# Designing an antibody Fv against ChaB

The target was the cation transport regulator ChaB from Oscillatoriaceae, or possibly one domain of it.

Target sequence: MAVKLEDLSPEVREQLTDGSEQYFLAAFNSAYENGMDEESAMNVAWNSLGVNFEKGQDGKWHKKPEEPGIHYKAVTSGGN

The binder was an antibody Fv, starting from these chains: VH: QVQLQESGPGLVAPSQSLSITCTVSGFSLSRRKVNWVRQPPGKGLEWLGMIRANGGTSYNSALKSRLSISKDNSKSQVFLKMNSLHTDDTARYYCARQFFEILDYWGQGTTLTVSS VL: DIVLTQSPASLSASVGETVTITCRASGNIRGLLAWYQQKQGKSPQLLVYYADNLKDGVPSRFSGSGSGTQYSLKINSLQPDDFGSYYCQHMYSLPYTFGGGTKLEIK

A model of the two together, with the target as the first chain:
């Protein structure tokens, strides 16, 4: 049975923002359904966030900024 | 479907050793943690220790010199061993399944009496 | 070690009454608190986890609340089946500890 957000502790849930909770749960459930134990699946879930999210100074996972070199340099003001 | 059942000797003399077996069904010991908790007659609950899916253990520090928790995944059994028994060790002993930070299923418990 | 202090230690109430049991932690346990019901001669049964989540199958007249160091279990409209002992427990840090219990008796 797939683990839901409510099965995670409040401390885990409050760290997950900007849609990171969906990625966390997907990674956890995939690892767990493939035979990993709970702790190993948790480690996979946390590590999976590093692809698209970063942990801020507030202790929460936020979506990484868009690639700055091409996109943001082409739009310098007002047009973003 | 999830069940845990404790079995043990019932009566043991002081200074001897205890071995209690927790037999589980409906889940795999290779994927879940199991905790041990005891309750002296008419008293509250005391956590004794736990064994993780990978076999790692943690113990109540007051008792850890006398406690050992082990398991046999293929037999679906968790073992609690306690040395140097005192009359204060008289209690009902429970095993409980841990899911995240939750003890969601408990055995019926087995009573140990330590008496000469 | 985090100490959980339950109040009251015992309580008499009638069927249909509403009661509240409190659990105070000696340090912040961040909502990692469970409530158990234990009937005479039986094992503890999980009622509430993570302070305010009701385990599936538990009647909605039970509710948990609290945060930080202060937690409560409320039982609305007591039924005969609700009499027994209640324990809080934290799983924030090792060792996991239980409150001293509350014995709920029929008046």
């Amino acid at each position: 049975m797939a683990v839901k957000l409510e099965d995670l502790s409040p401390e885990v849930r409050e760290q997950l923002t900007d849609g990171s909770e969906q990625y966390f749960l997907a990674a956890f459930n995939s690892a767990y359904e493939n035979g990993m134990d709970e702790e190993s699946a948790m480690n996979v879930a946390w590590n999976s966030l590093g692809v698209n999210f970063e942990k801020g100074q507030d202790g929460k996972w936020h979506k990484k900024p868009e690639e700055p070199g091409i996109h943001y340099k082409a739009v310098t003001s007002g047009g973003n | 479907q999830v069940q845990l059942q404790e079995s043990g000797p019932g009566l043991v003399a002081p200074s001897q050793s205890l071995s209690i077996t927790c037999t589980v069904s409906g889940f795999s010991l290779s994927r879940r943690k199991v905790n041990w908790v005891r309750q002296p007659p008419g008293k509250g609950l005391e956590w004794l220790g736990m064994i993780r899916a990978n076999g790692g253990t943690s113990y109540n520090s007051a008792l850890k010199s006398r406690l050992s928790i082990s398991k046999d995944n293929s037999k679906s059994q968790v073992f609690l061993k306690m040395n140097s028994l005192h009359t204060d060790d008289t209690a009902r002993y429970y095993c409980a399944r841990q899911f995240f930070e939750i003890l969601d299923y408990w055995g019926q418990g087995t009573t140990l009496t330590v008496s000469s | 070690d985090i100490v959980l202090t339950q109040s009251p230690a015992s309580l008499s109430a009638s069927v249909g009454e509403t009661v509240t049991i409190t659990c105070r932690a000696s340090g912040n346990i961040r909502g990692l608190l469970a409530w158990y019901q234990q009937k005479q001669g039986k094992s503890p049964q999980l009622l509430v986890y993570y302070a305010d989540n009701l385990k599936d199958g538990v009647p909605s007249r039970f509710s948990g609340s609290g945060s930080g160091t202060q937690y409560s279990l409320k039982i609305n409209s007591l039924q005969p089946d609700d009499f027994g002992s209640y324990y809080c427990q934290h799983m924030y840090s090792l060792p996991y500890t239980f409150g001293g219990g509350t014995k709920l008796e029929i008046k």

The site was an acidic, largely helical surface. One stretch ran from V3 to R13 and included D7 and E11. Another ran from F28 to M42 and included Y32, D37, E38 and E39.

Target residues carry no prefix, while H: and L: mark the heavy and light chains, each numbered sequentially. Every mutant was compared with the parent sequence, the best design up to that point. None of these antibodies was made or assayed, so all structures and binding effects are predictions.

## The heavy chain against the hydrophobic patch and E39

The first mutant combined H:R52K and H:F100I. H:R52 only grazed E39, whereas H:F100, in CDR-H3, packed against V3, D7, L8, F28, E38 and M42 and hydrogen-bonded to E38 through its backbone. The mutant was predicted to bind worse and could not be placed confidently on the target. Isoleucine may have filled this largely hydrophobic patch poorly, but the two edits cannot be separated.

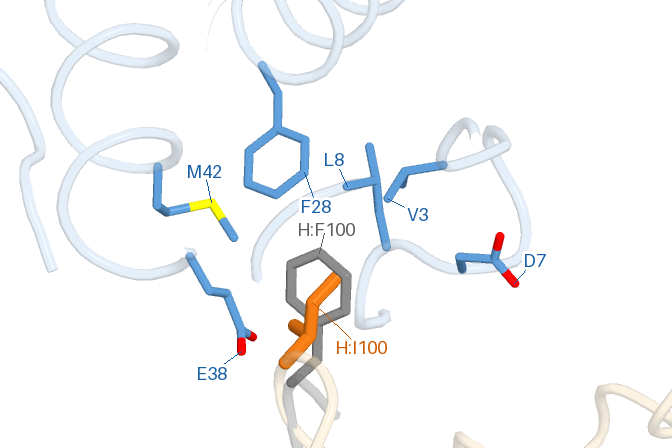
H:F100I near target V3, L8, F28 and M42, with the old side chain gray, the new one orange and target residues blue. Each close-up shows one of several predicted models, with close polar atoms joined by dashes; a bond that most other predictions lack is treated as absent in the text.

H:F100R put a long, charged side chain in place of the same ring. The modelled interface deteriorated, again without a reliable pose. Although D7 and E38 were nearby, a charge probably sat badly against L8, F28 and M42.

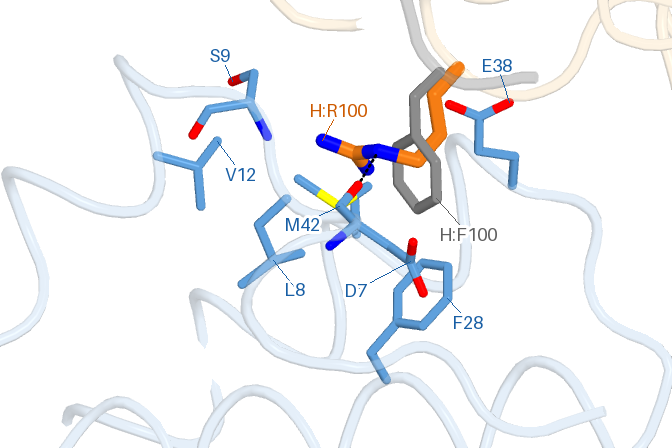
H:F100R with target D7, L8, F28, E38 and M42.

H:F100H exchanged the phenyl ring on that patch for an imidazole. Predicted binding was worse, and the binding mode was uncertain. Histidine is smaller and more polar, which suggests that aromatic character alone was insufficient.

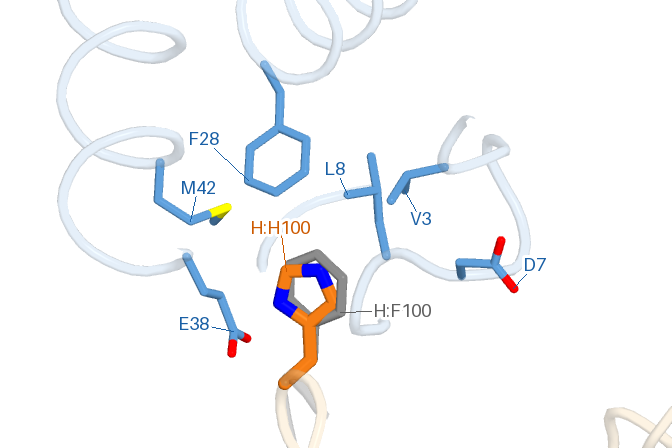
H:F100H with target V3, L8, F28 and M42.

In CDR-H1, H:K33Y replaced a lysine that packed on E39 and formed a salt bridge with it. This mutant was predicted to bind worse. No dependable pose emerged, but tyrosine cannot form that salt bridge, and its loss was a plausible cause.

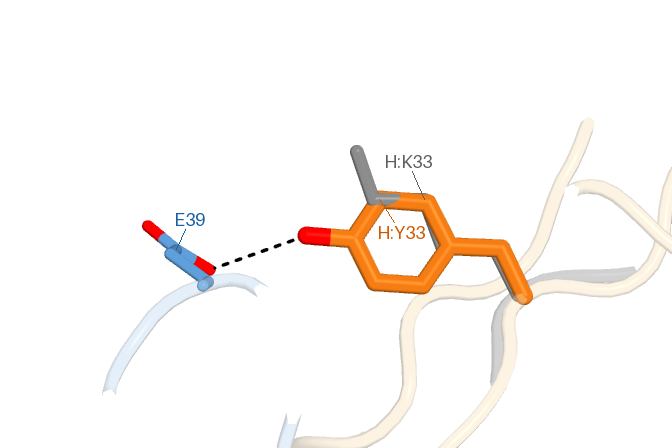
H:K33Y beside target E39.

H:F99N came together with L:Y92A. H:F99 lay against V3 and D7, and L:Y92 brushed E11. The modelled interface was about as good as before. H:N99 only skimmed D7 and E38, and L:A92 made no lasting contact, so neither ring seemed essential, unless the edits offset each other.

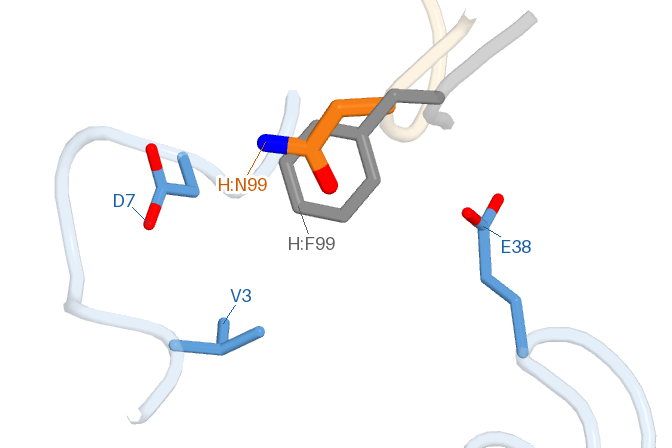
H:F99N with target V3, D7 and E38.

## Around Y32 and the neighboring patch

H:R32L altered a CDR-H1 arginine that packed on target Y32 and hydrogen-bonded to it. The modelled interface improved greatly, and this mutant became the parent sequence. The leucine touched Y32 and E38 only lightly, while L:R30 gained a salt bridge with E14 and L:L32 gained packing on S9. The local contacts did not explain so large a gain; the smaller side chain may have let the whole Fv settle differently.

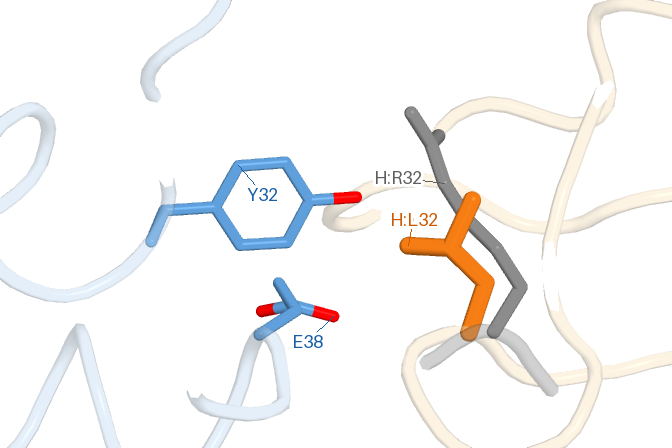
H:R32L with target Y32 and E38.

On this background, H:F100Y added a hydroxyl to the ring that still lay against V3, D7, L8, F28, E38 and M42. The mutant was predicted to bind far worse and had no trustworthy pose. Burying a hydroxyl without a partner is costly, and the patch may have offered neither partner nor room. Together with the earlier substitutions, this pointed to a close fit for a flat, nonpolar ring.

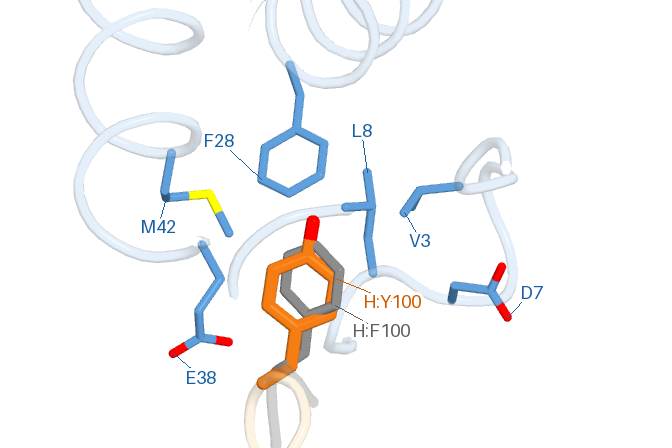
H:F100Y with target V3, L8, F28 and M42.

## Around E6 and D7

L:Y49M changed a framework tyrosine in marginal contact with E6. The modelled interface deteriorated. Methionine grazed E6 and D7, a difference too small to explain the result, though the tyrosine may have helped support the neighboring loops.

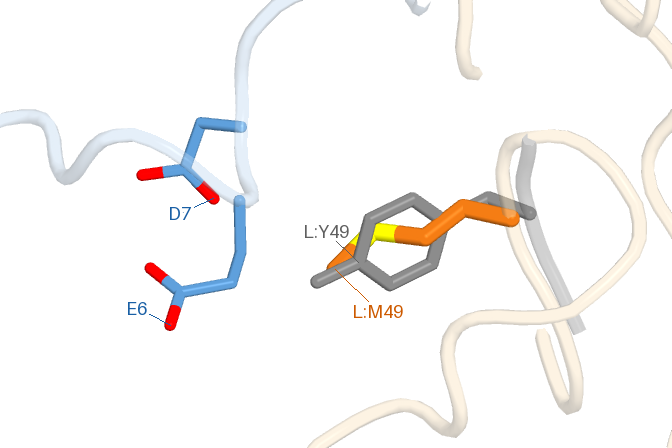
L:Y49M with target E6 and D7.

H:I102R replaced a CDR-H3 isoleucine that scarcely reached D7. The mutant was predicted to bind better and became the parent sequence. The arginine formed a salt bridge with D7 and a hydrogen bond to its backbone, probably the main benefit, since a long cationic side chain suits an exposed carboxylate.

Other contacts shifted too. H:L32 packed on E38 and L:Y50 hydrogen-bonded to the S9 backbone, although L:D56 came close to the like-charged E6. The recent contacts with E14 and between L:L32 and S9 disappeared, as did a hydrogen bond from H:R31 to the M36 backbone.

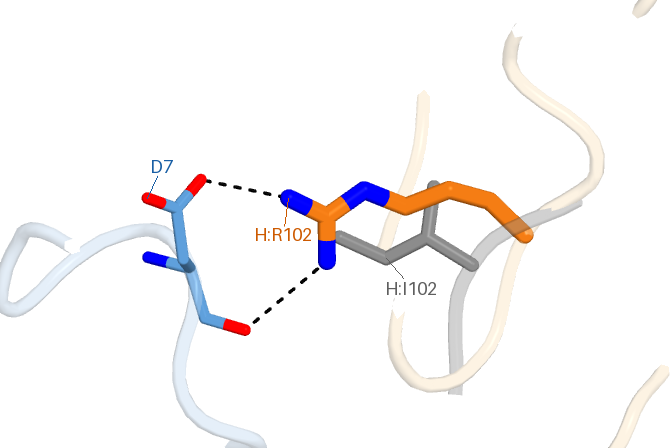
H:I102R beside target D7.

## CDR-H2 and CDR-H1 around D37

H:N54S edited a CDR-H2 residue with no steady target contact. Predicted binding was essentially unchanged, and the edit was not kept. Serine made no steady contact either, which probably explained the tolerance, even though H:L32 lost its packing on Y32.

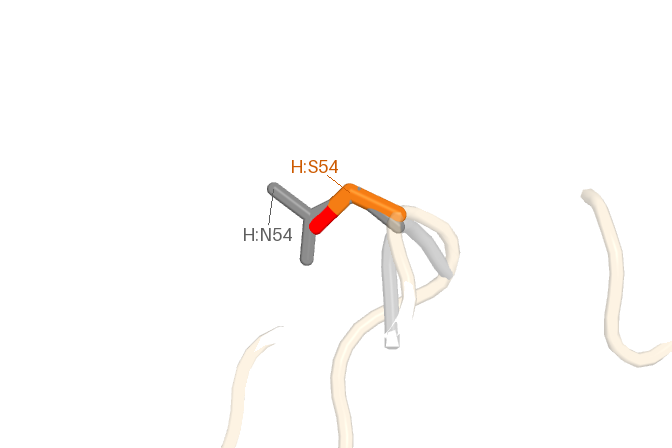
H:N54S, with no target residue close enough to be drawn.

Next door, H:A53Y enlarged an alanine that rested on D37. The modelled interface deteriorated. Tyrosine packed on both D37 and E39, but H:K33 lost its packing on E39 and H:L32 its packing on Y32. The bulky ring apparently made its new contact at the expense of existing ones.

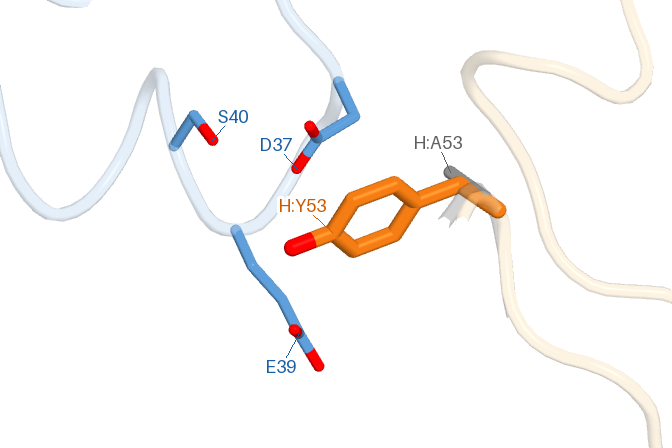
H:A53Y with target D37, E39 and S40.

H:R31K was paired with H:S58A. H:R31 packed on Y32, G35 and D37, hydrogen-bonded to the Y32 backbone and shared a backbone-to-backbone hydrogen bond with E38; H:S58 had no steady contact. The mutant was predicted to bind better, and both edits entered the parent sequence. Lysine kept all those contacts except the packing on G35, and alanine stayed clear of the target. The contacts did not account for the gain, and neither edit can be credited alone.

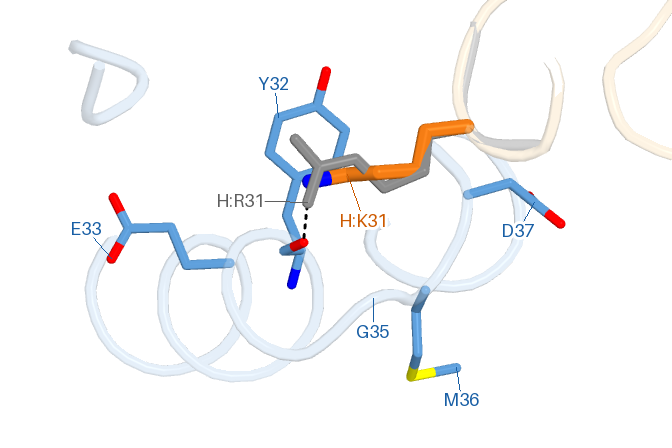
H:R31K with target Y32, G35 and D37.

## Charged and polar contacts of CDR-H3, CDR-H1 and CDR-L2

H:R102Y replaced the arginine that engaged both the carboxylate and the backbone of D7. The modelled interface deteriorated sharply. Tyrosine hardly touched D7, H:F99 lost its packing on V3, and L:Y50 lost its hydrogen bond to S9. With isoleucine and tyrosine both inferior, the arginine's charge and reach seemed to matter, perhaps also by holding its neighbors in place.

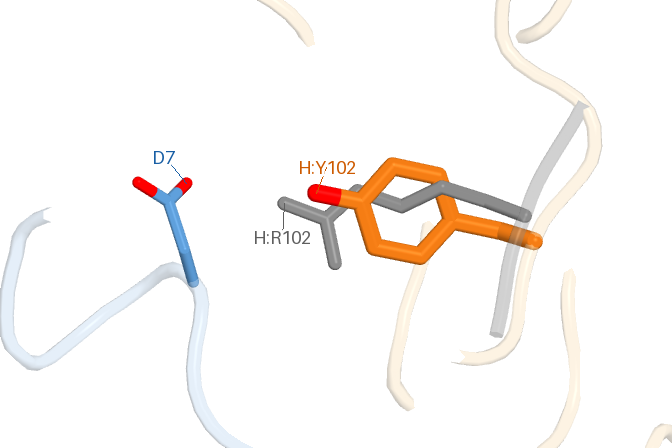
H:R102Y beside target D7.

L:N53Q lengthened a CDR-L2 amide that brushed E6 and R13. Predicted binding stayed about level, and the parent sequence was retained. Glutamine made the same faint contacts, so the extra length apparently found nothing useful.

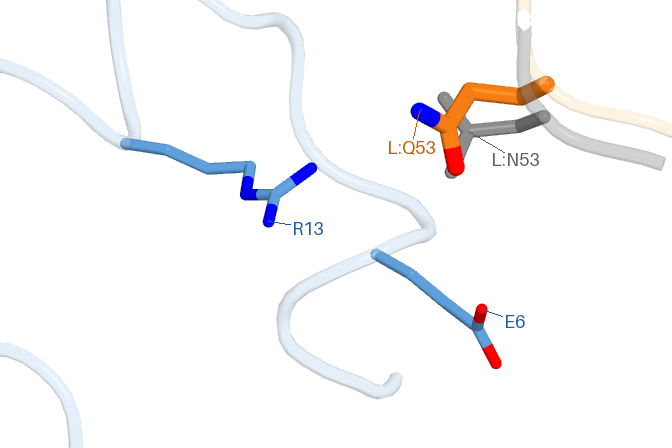
L:N53Q with target E6 and R13.

H:K33R substituted another cation for the lysine that packed on E39 and paired with its charge. The mutant was predicted to bind worse. Arginine preserved the salt bridge but lost the packing. Taken with H:K33Y, this suggested that the position needed lysine's shape as well as its charge.

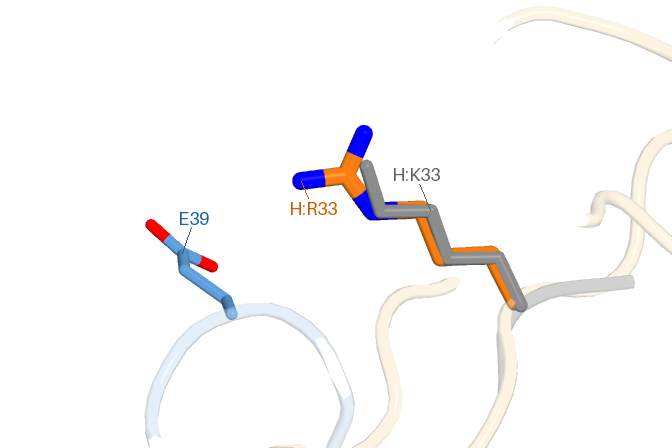
H:K33R beside target E39.

H:F99L and L:Y50F were made together. H:F99 packed on V3 and D7, while L:Y50 lay along D7, L8, S9 and P10 and hydrogen-bonded to the backbones of D7 and S9. The modelled interface deteriorated. H:L99 merely grazed E38, and L:F50 kept the packing but lost the hydrogen bonds. Because an earlier mutant had tolerated losing H:F99, the missing hydroxyl was the likelier cause, although neither edit was tested alone.

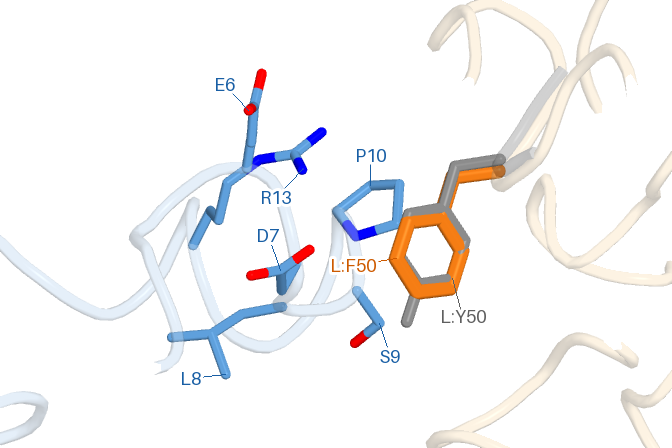
L:Y50F with target D7, L8, S9 and P10.

L:K55R changed a CDR-L2 lysine that had no persistent contact with ChaB. There was no appreciable change in predicted binding, and the edit was left out. Arginine also failed to engage the target, as might be expected of a conservative swap outside the contact surface.

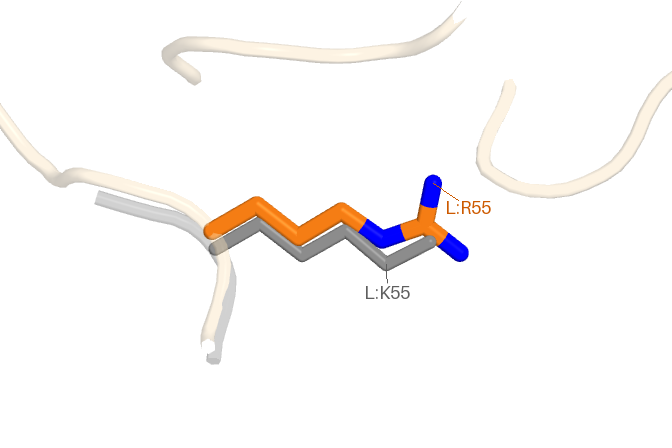
L:K55R, with no target residue near enough to be drawn.

## What ChaB wants from a binder

The best design carried H:R31K, H:R32L, H:S58A and H:I102R, with an unchanged light chain. It had a confidently modelled interface and was predicted to bind far better than the starting Fv.

Its sequence was: VH: QVQLQESGPGLVAPSQSLSITCTVSGFSLSKLKVNWVRQPPGKGLEWLGMIRANGGTAYNSALKSRLSISKDNSKSQVFLKMNSLHTDDTARYYCARQFFERLDYWGQGTTLTVSS VL: DIVLTQSPASLSASVGETVTITCRASGNIRGLLAWYQQKQGKSPQLLVYYADNLKDGVPSRFSGSGSGTQYSLKINSLQPDDFGSYYCQHMYSLPYTFGGGTKLEIK

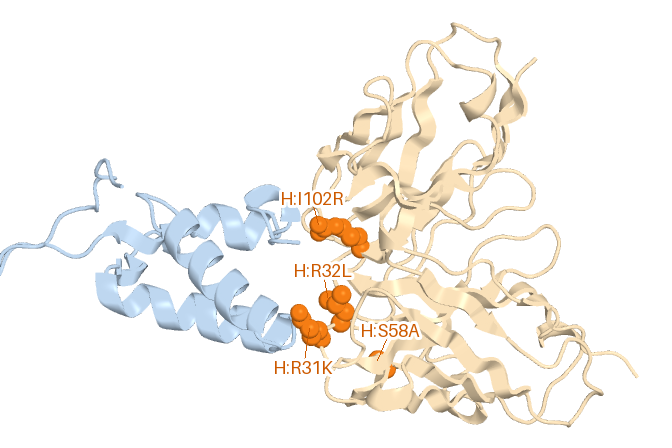
The whole final complex, with the target pale blue, the binder pale orange and side chains that differ from the start as orange spheres.

The predictions favored a nonpolar ring surrounded by well-placed positive charges. Phenylalanine at H:100 covered the patch formed by V3, L8, F28 and M42. Arginine at H:102 suited D7, and lysine at H:33 suited E39. Further salt bridges joined H:R52 to E39, L:R30 to E11 and L:D56 to K4, though their individual worth was not established.

Around these, the models favored leucine at H:32 against Y32 and E38, with H:K31 bonding to the target backbone, and a small residue at H:53 against D37. Tyrosine was preferred at L:49, and probably at L:50, where it could hydrogen-bond to the backbone of D7 and S9. Conservative swaps at H:54, L:53 and L:55 made little difference.

The predictions argued against polar or charged replacements at H:100, a bulky ring at H:53, and giving up the charge at H:33 or H:102. Even on this acidic surface, arginine was not always an asset: it helped at H:102 but was the poorer choice at H:32, H:33 and H:100.